A minibinder for a DnaJ C-terminal domain-containing protein

The target is a chaperone DnaJ C-terminal domain-containing protein from Cryptophyceae, possibly just one domain of it: MGGRSHGRFGHRRRQASPPEPVEQKFYCTLEELFRGCQKKFKILSSRIVTIDVKPGWKAGTKVSFNEQGQTIKFVLCEHPHKWFVRDGDDLRWKCKLTRQQAKKGVQLTIPMLDGTEVKWSTKGEQVYHGSCIAIASHGMPIKGGPARGNLIIEFALTD

The starting binder has 63 residues: MRRRRRKFFFDDDSLNFYDQVKQLIEEGYTFEEILEIMQEYYDIDDEEFRENLYRAYEEAKNQ

A model of the two together, with the target as the first chain:
């Protein structure tokens, strides 16, 4: 970066500008996004910065740090979860079953992100391919408050 | 080998991560091939992703 003089008007040949922002990914699991976590990174000055990830944060969330006129942006990326598919504030859980199971009914036990279980039963009623049910307040935390999205159970026939 | 021109597609685009891995094993892919496919599909390449994929792969393979 060159030095500069001031008092210019008109056209300019020489200019000094701050370095452009650098974007860097960081990764969280759904468990980390459920409970919140801290992520620590070493930046160019060898300074360690801490990102305090809050419950309910989503992919695309950006956190910026300024160091001596340079902006470093961290962009949140979500790791896929083994069982859940996140849909905004909702968690989707696919229940695969045979036509016989769909006709007779099933009882489900779903291990949740906080280590608890959700138990749900069709109560002997028939379910159909592509049908869904929602269990209120069993999804991801909604950013900024105590509320949660829903757990969506989606039924898929295998035969 | 030529690069893929578009993302890999699963039979059911609502499949969870485990079932995606299981489908690829059933289609005959090796772990290294699955890793390349899934890194491209999710646009993720960190070490934790590789470790999580390996665990899912081993679990699904040993069923």
């Amino acid at each position: 970066m060159g030095g500069r003089s001031h008092g210019r008007f008109g056209h300019r040949r020489r200019q000094a500008s701050p370095p452009e922002p650098v974007e860097q990914k960081f990764y969280c699991t759904l468990e980390e996004l459920f409970r919140g976590c801290q992520k620590k990174f070493k930046i160019l000055s060898s300074r360690i910065v801490t990102i305090d990830v809050k419950p309910g944060w989503k992919a695309g969330t950006k956190v910026s740090f300024n160091e001596q006129g340079q902006t470093i942006k961290f962009v949140l990326c979500e790791h896929p979860h083994k069982w859940f598919v996140r849909d905004g504030d909702d968690l989707r859980w696919k229940c695969k079953l045979t036509r016989q199971q769909a006709k007779k009914g099933v009882q489900l036990t779903i291990p949740m992100l906080d280590g608890t279980e959700v138990k749900w039963s069709t109560k002997g009623e028939q379910v159909y391919h592509g049908s869904c049910i929602a269990i209120a307040s069993h999804g991801m935390p909604i950013k900024g408050g105590p509320a949660r999205g829903n757990l969506i159970i989606e039924f898929a026939l295998t035969d | 080998m030529r690069r893929r021109r578009r993302k890999f597609f699963f039979d059911d685009d609502s499949l969870n991560f485990y079932d995606q891995v299981k489908q690829l094993i059933e289609e005959g892919y090796t772990f290294e091939e699955i890793l390349e496919i899934m890194q491209e599909y999710y646009d993720i390449d960190d070490e934790e992703f590789r470790e999580n994929l390996y665990r899912a792969y081993e679990e699904a393979k040993n069923q």

The site centres on a target loop of His79, Pro80, His81, Lys82 and Trp83, with strand residues Lys25, Tyr27, Lys94 and Lys96 nearby. It offers rings for nonpolar contact and lysines for acidic partners. All structures and effects on binding here are estimates from a prediction model, not measurements. Each mutant is compared with the parent, the best design so far.

The first mutant, p.Phe49Leu, comes out far behind in the prediction. Phe49, in the binder's fourth helix, rests against target His79 and Pro80, and with leucine the model cannot place the binder reliably. A broad aromatic face may cover these rings better than a smaller, branched side chain does in this parent.

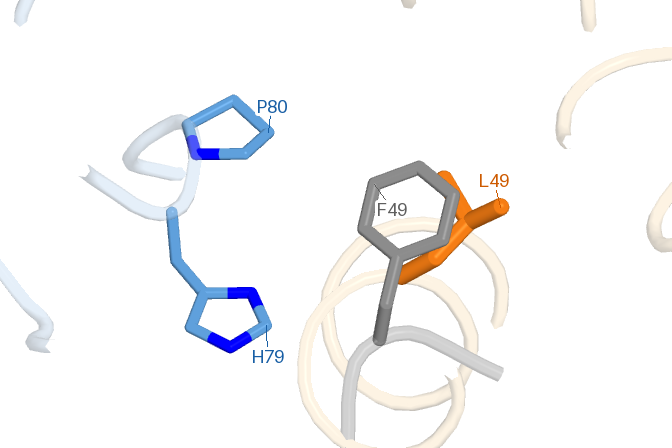
The p.Phe49Leu mutant is laid onto the parent's pose beside target His79 and Pro80, with the old side chain gray, the new one orange and target residues blue. Dashes in these pictures mark polar contacts in a single prediction; the description keeps to bonds found in a majority of the models.

With p.Met38Leu, predicted affinity falls sharply. Met38, in the binder's third helix, has no lasting contact with the target, yet the mutant's binding position becomes uncertain. The contacts do not explain this, though leucine might disturb the binder's own packing.

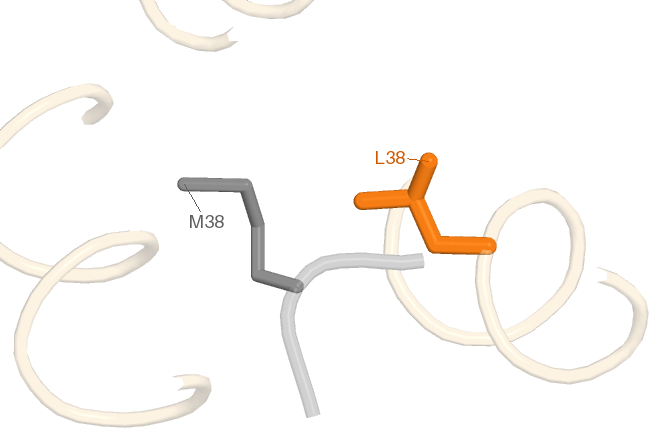
The p.Met38Leu mutant is laid onto the parent's pose, with no target residue near enough to draw.

The combination p.Asn16Trp/p.Tyr42Ile/p.Glu59Tyr underperforms badly in silico. In the parent, loop residue Asn16 lies against target Lys82 and Trp83 and hydrogen-bonds to the Trp83 backbone. Binder Tyr42, in the third helix, meets Pro80, and Glu59, in the fourth, forms a salt bridge with Lys82. The mutant has no dependable docking. Added bulk, a lost ring or a lost charge could each be responsible.

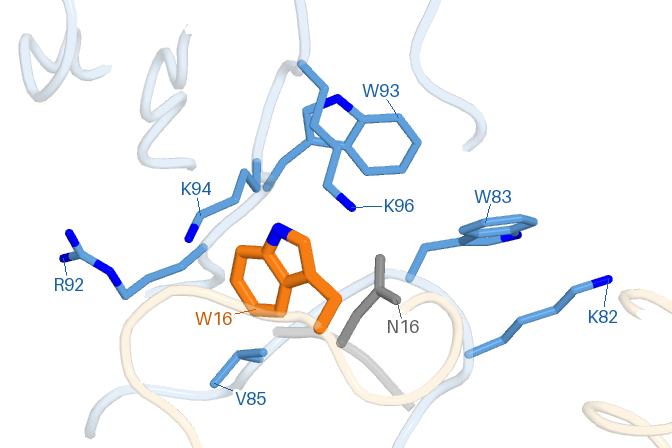
The p.Asn16Trp substitution is overlaid on the parent's pose near target Lys82, Trp83, Val85, Lys94 and Lys96.

Next, p.Asp43Gly comes out ahead in the prediction. Asp43, in a binder loop, engages target Lys25 through both a salt bridge and a backbone hydrogen bond. Glycine keeps only the backbone bond, so the charge pair appears dispensable. Glycine may let the loop adopt a more comfortable conformation. This mutant becomes the parent.

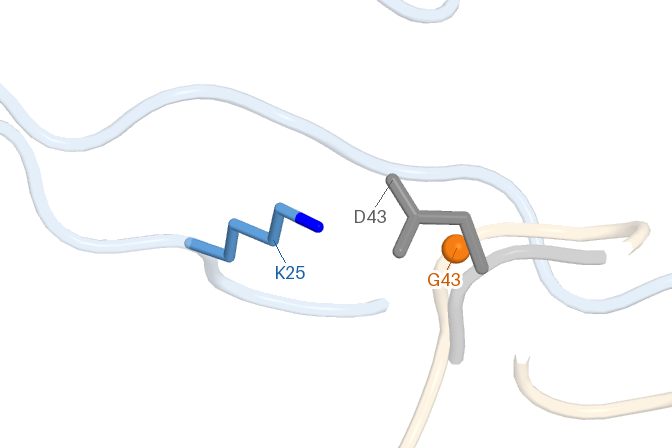
The p.Asp43Gly substitution is shown beside target Lys25.

The mutant p.Asn16Arg/p.Phe17Leu/p.Asp45Pro is expected to be a much weaker binder. Binder Asn16 had its hydrogen bond to target Trp83, Phe17 in the second helix lay against Pro80 and Lys82, and loop residue Asp45 grazed Tyr27. Now no trustworthy arrangement emerges. Arginine brings positive charge toward a lysine, leucine removes a ring and proline constrains the backbone, but their effects cannot be separated.

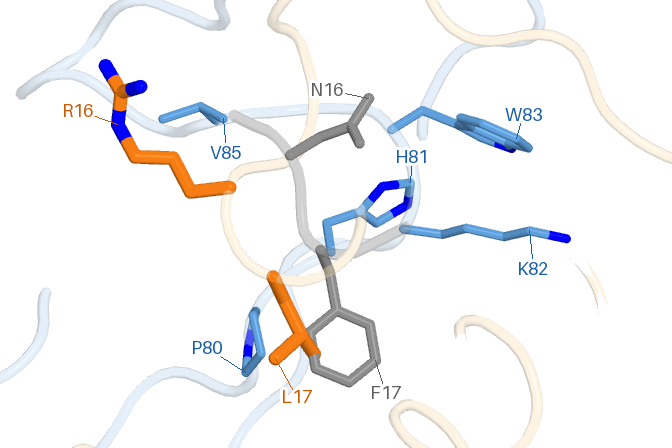
The p.Asn16Arg and p.Phe17Leu substitutions are overlaid on the parent's pose near target Pro80, His81, Lys82 and Trp83.

By the score, p.Asp19Glu is far inferior to the parent. Asp19, in the binder's second helix, forms a salt bridge with target Lys96. The longer glutamate keeps that bridge and also lies against the lysine, so the contacts give no reason for the drop.

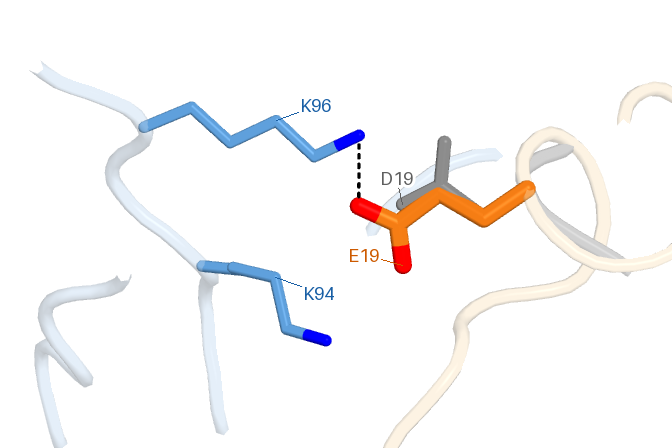
The p.Asp19Glu substitution is shown with target Lys94 and Lys96.

Predicted affinity also falls steeply with p.Asp11Lys. Neither residue at this binder loop position holds a contact with the target. One possible cause is longer-range electrostatics, since the charge reversal is next to binder Asp12, which pairs with target Lys94.

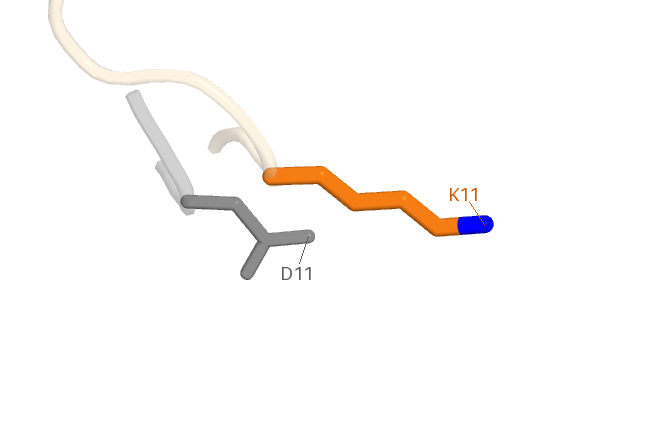
The p.Asp11Lys substitution is shown with no target residue in drawing range.

Tried on the Gly43 parent, p.Phe49Leu underperforms in silico. Leucine only brushes target His79 and Pro80, where phenylalanine sat firmly. Binder Phe17 also gains a backbone hydrogen bond with His81 and loses its contact with Lys82. Thinner coverage of the target loop is a plausible cause.

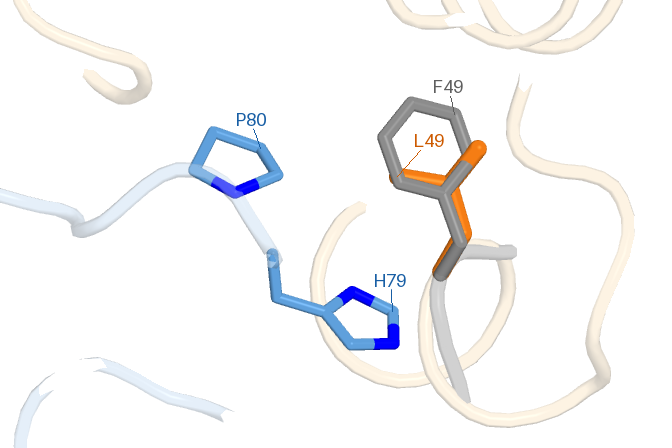
The p.Phe49Leu substitution is shown against target His79 and Pro80.

The mutant p.Tyr29Phe/p.Asn52Leu/p.Ala56Val is expected to be a stronger binder. Binder loop position 29 makes no steady target contact before or after. In the fourth helix, Asn52 only skimmed target His79, whereas Leu52 settles against Pro80, and Val56 lightly reaches Lys82, which alanine did not. Binder Glu48 loses its packing against His79. More nonpolar surface facing the target loop may explain the gain, though no substitution can be credited alone. All three join Gly43 in the new parent.

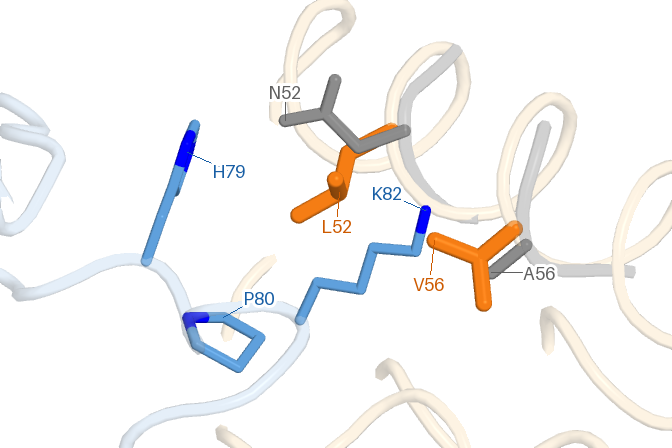
The p.Asn52Leu and p.Ala56Val substitutions are shown with target His79, Pro80 and Lys82.

With p.Asp13Pro/p.Leu15Met/p.Phe49Leu, predicted affinity is essentially unchanged. In the binder loop, Pro13 makes a faint new contact with target Val85, and Met15 keeps leucine's light touch on Val85 but not on Lys94. Leu49 meets both His79 and Pro80, while this parent's Phe49 meets only Pro80. Binder Glu48 and Val56 also settle against His79 and Lys82, respectively. The cost of leucine at 49 thus seems to depend on its surroundings, perhaps including Leu52. The parent is retained.

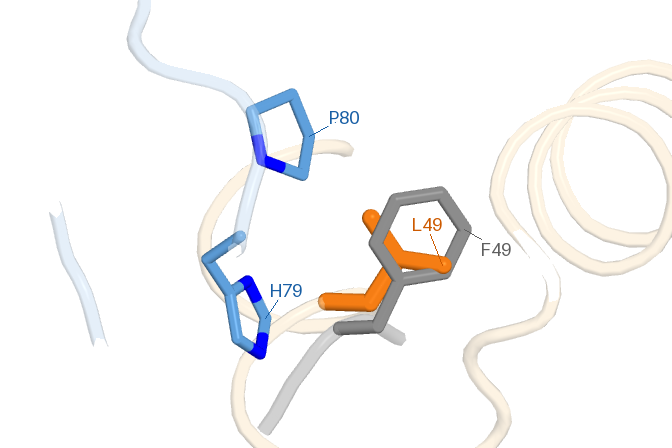
The p.Phe49Leu substitution is shown beside target His79 and Pro80.

The combination p.Asp13Pro/p.Asp19Glu/p.Ile34Met falls far behind in the prediction. Binder positions 13 and 34, the latter in the third helix, have no stable target contact before or after. Glu19 forms salt bridges with target Lys94 and Lys96, where aspartate reached only Lys96. These contacts do not account for the loss, which might arise within the binder's fold.

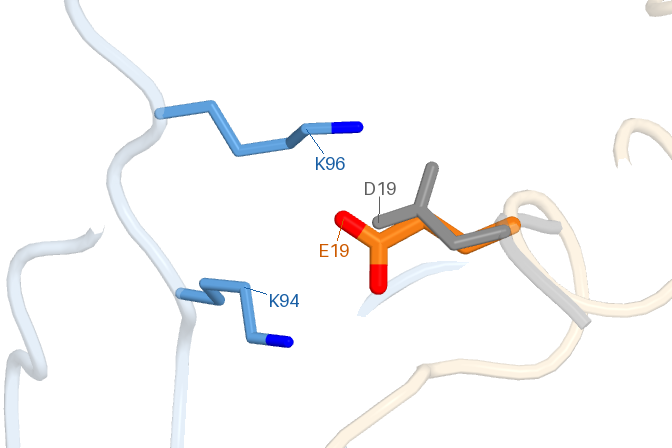
The p.Asp19Glu substitution is shown near target Lys94 and Lys96.

For p.Tyr18Asp/p.Tyr42Ile/p.Asp46Tyr, the score is far inferior. Tyr18, in the binder's second helix, lies against target Lys82 and Trp83 and shares a backbone hydrogen bond with Lys82. Binder Tyr42 covers Pro80, while loop residue Asp46 rests on Tyr27 and hydrogen-bonds to His79. With all three replaced, the model finds no convincing placement, and the blame cannot be apportioned.

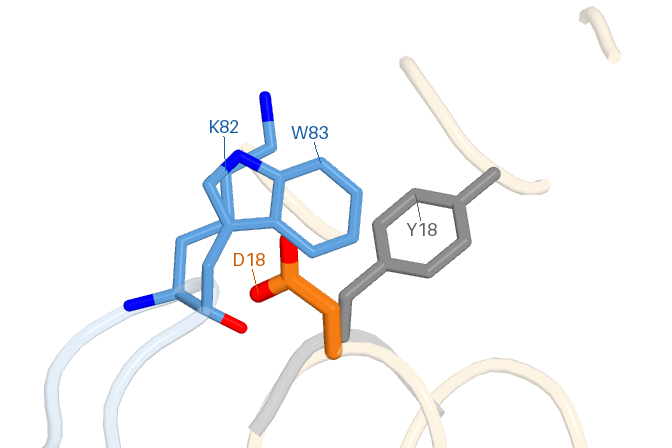
The p.Tyr18Asp substitution is overlaid on the parent's pose beside target Lys82 and Trp83.

On its own, p.Tyr18Arg underperforms by a wide margin in silico. The ring that lay against target Lys82 and Trp83 is gone, and the docking becomes uncertain. Mutants carrying either charge here fare poorly, which suggests that the aromatic surface matters, although only arginine is tested alone.

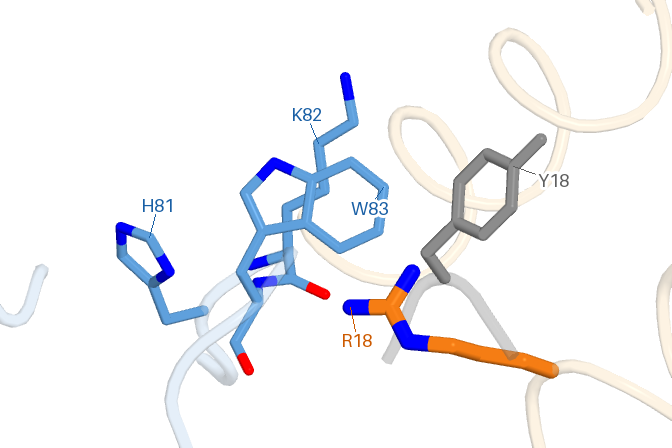
The p.Tyr18Arg mutant is laid onto the parent's pose near target His81, Lys82 and Trp83.

Applied alone to the current parent, p.Asp19Glu comes out level in the prediction. Glutamate lies against target Lys94 and Lys96 and forms salt bridges with both, extending aspartate's pairing with Lys96, and binder Val56 sits more firmly on Lys82. The extra contacts bring no evident benefit, so Asp19 stays. Glutamate alone also seems insufficient to explain the loss seen alongside Pro13 and Met34.

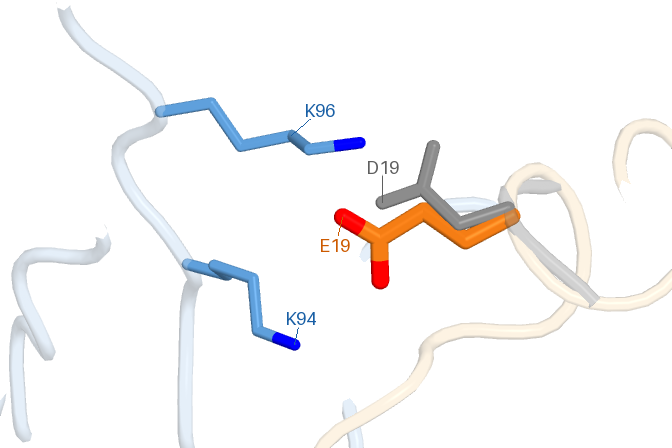
The p.Asp19Glu substitution is shown with target Lys94 and Lys96.

The p.Asp45Val mutant is expected to bind about as well as the parent. Binder Asp45 now hydrogen-bonds to target Tyr27, and valine leaves only a glancing contact. That bond apparently contributes little, and the parent stands.

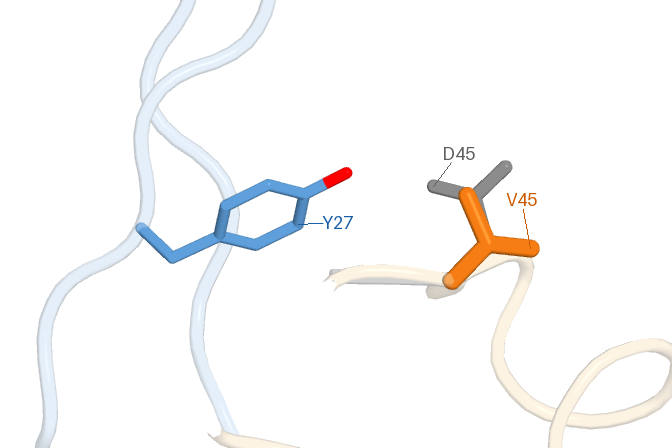
The p.Asp45Val substitution is shown beside target Tyr27.

Predicted affinity holds steady with p.Glu48Lys. Glu48, in the binder's fourth helix, only grazes target His79, and lysine instead brings its positive charge near target Lys39. Any repulsion seems minor, perhaps because these flexible side chains can move apart. The substitution is not kept.

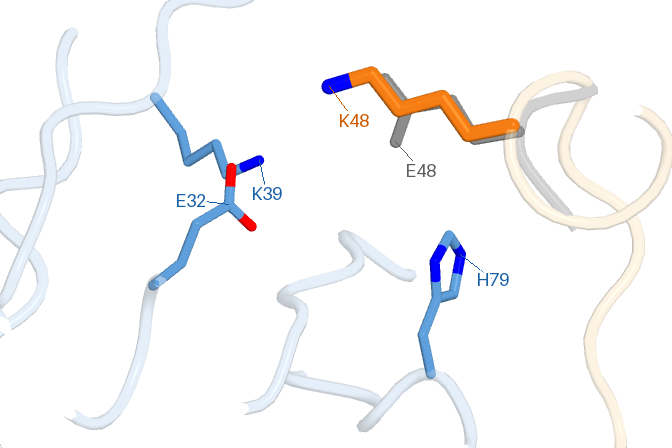
The p.Glu48Lys substitution is shown with target Glu32, Lys39 and His79.

The best design overall is p.Tyr29Phe/p.Asp43Gly/p.Asn52Leu/p.Ala56Val, which comes out far ahead of the start in the prediction and has a confidently modelled interface: MRRRRRKFFFDDDSLNFYDQVKQLIEEGFTFEEILEIMQEYYGIDDEEFRELLYRVYEEAKNQ

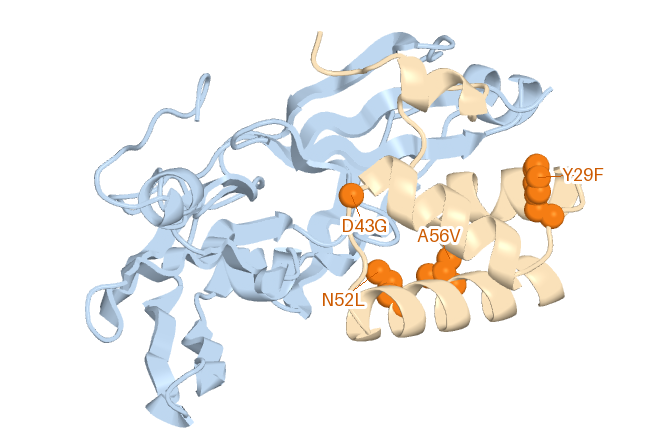
The final complex shows the target in pale blue and the binder in pale orange, with side chains that differ from the start as orange spheres.

The predictions favor a binder that surrounds target Pro80 with nonpolar side chains, here Phe17, Tyr42, Phe49 and Leu52. Against target Lys82 and Trp83, they favor an aromatic residue at binder position 18 and retain the small, hydrogen-bonding Asn16, which is only ever replaced in combinations. Binder Ile44 and Asp46 cover target Tyr27 and His79. Around this centre, binder Asp12 and Ser14 meet Lys94, Asp19 pairs with Lys96 and Glu59 with Lys82, while at Lys25 the backbone of Gly43 is preferred to an aspartate.

The predictions argue against arginine at binder position 18, lysine at 11 and leucine at 38, even though the last two positions make no steady target contact. Leucine at 49 and glutamate at 19 are at best neutral and can be costly, whereas positions 45 and 48 tolerate the changes tried. On this target, close nonpolar coverage of the loop appears a better prospect than additional salt bridges.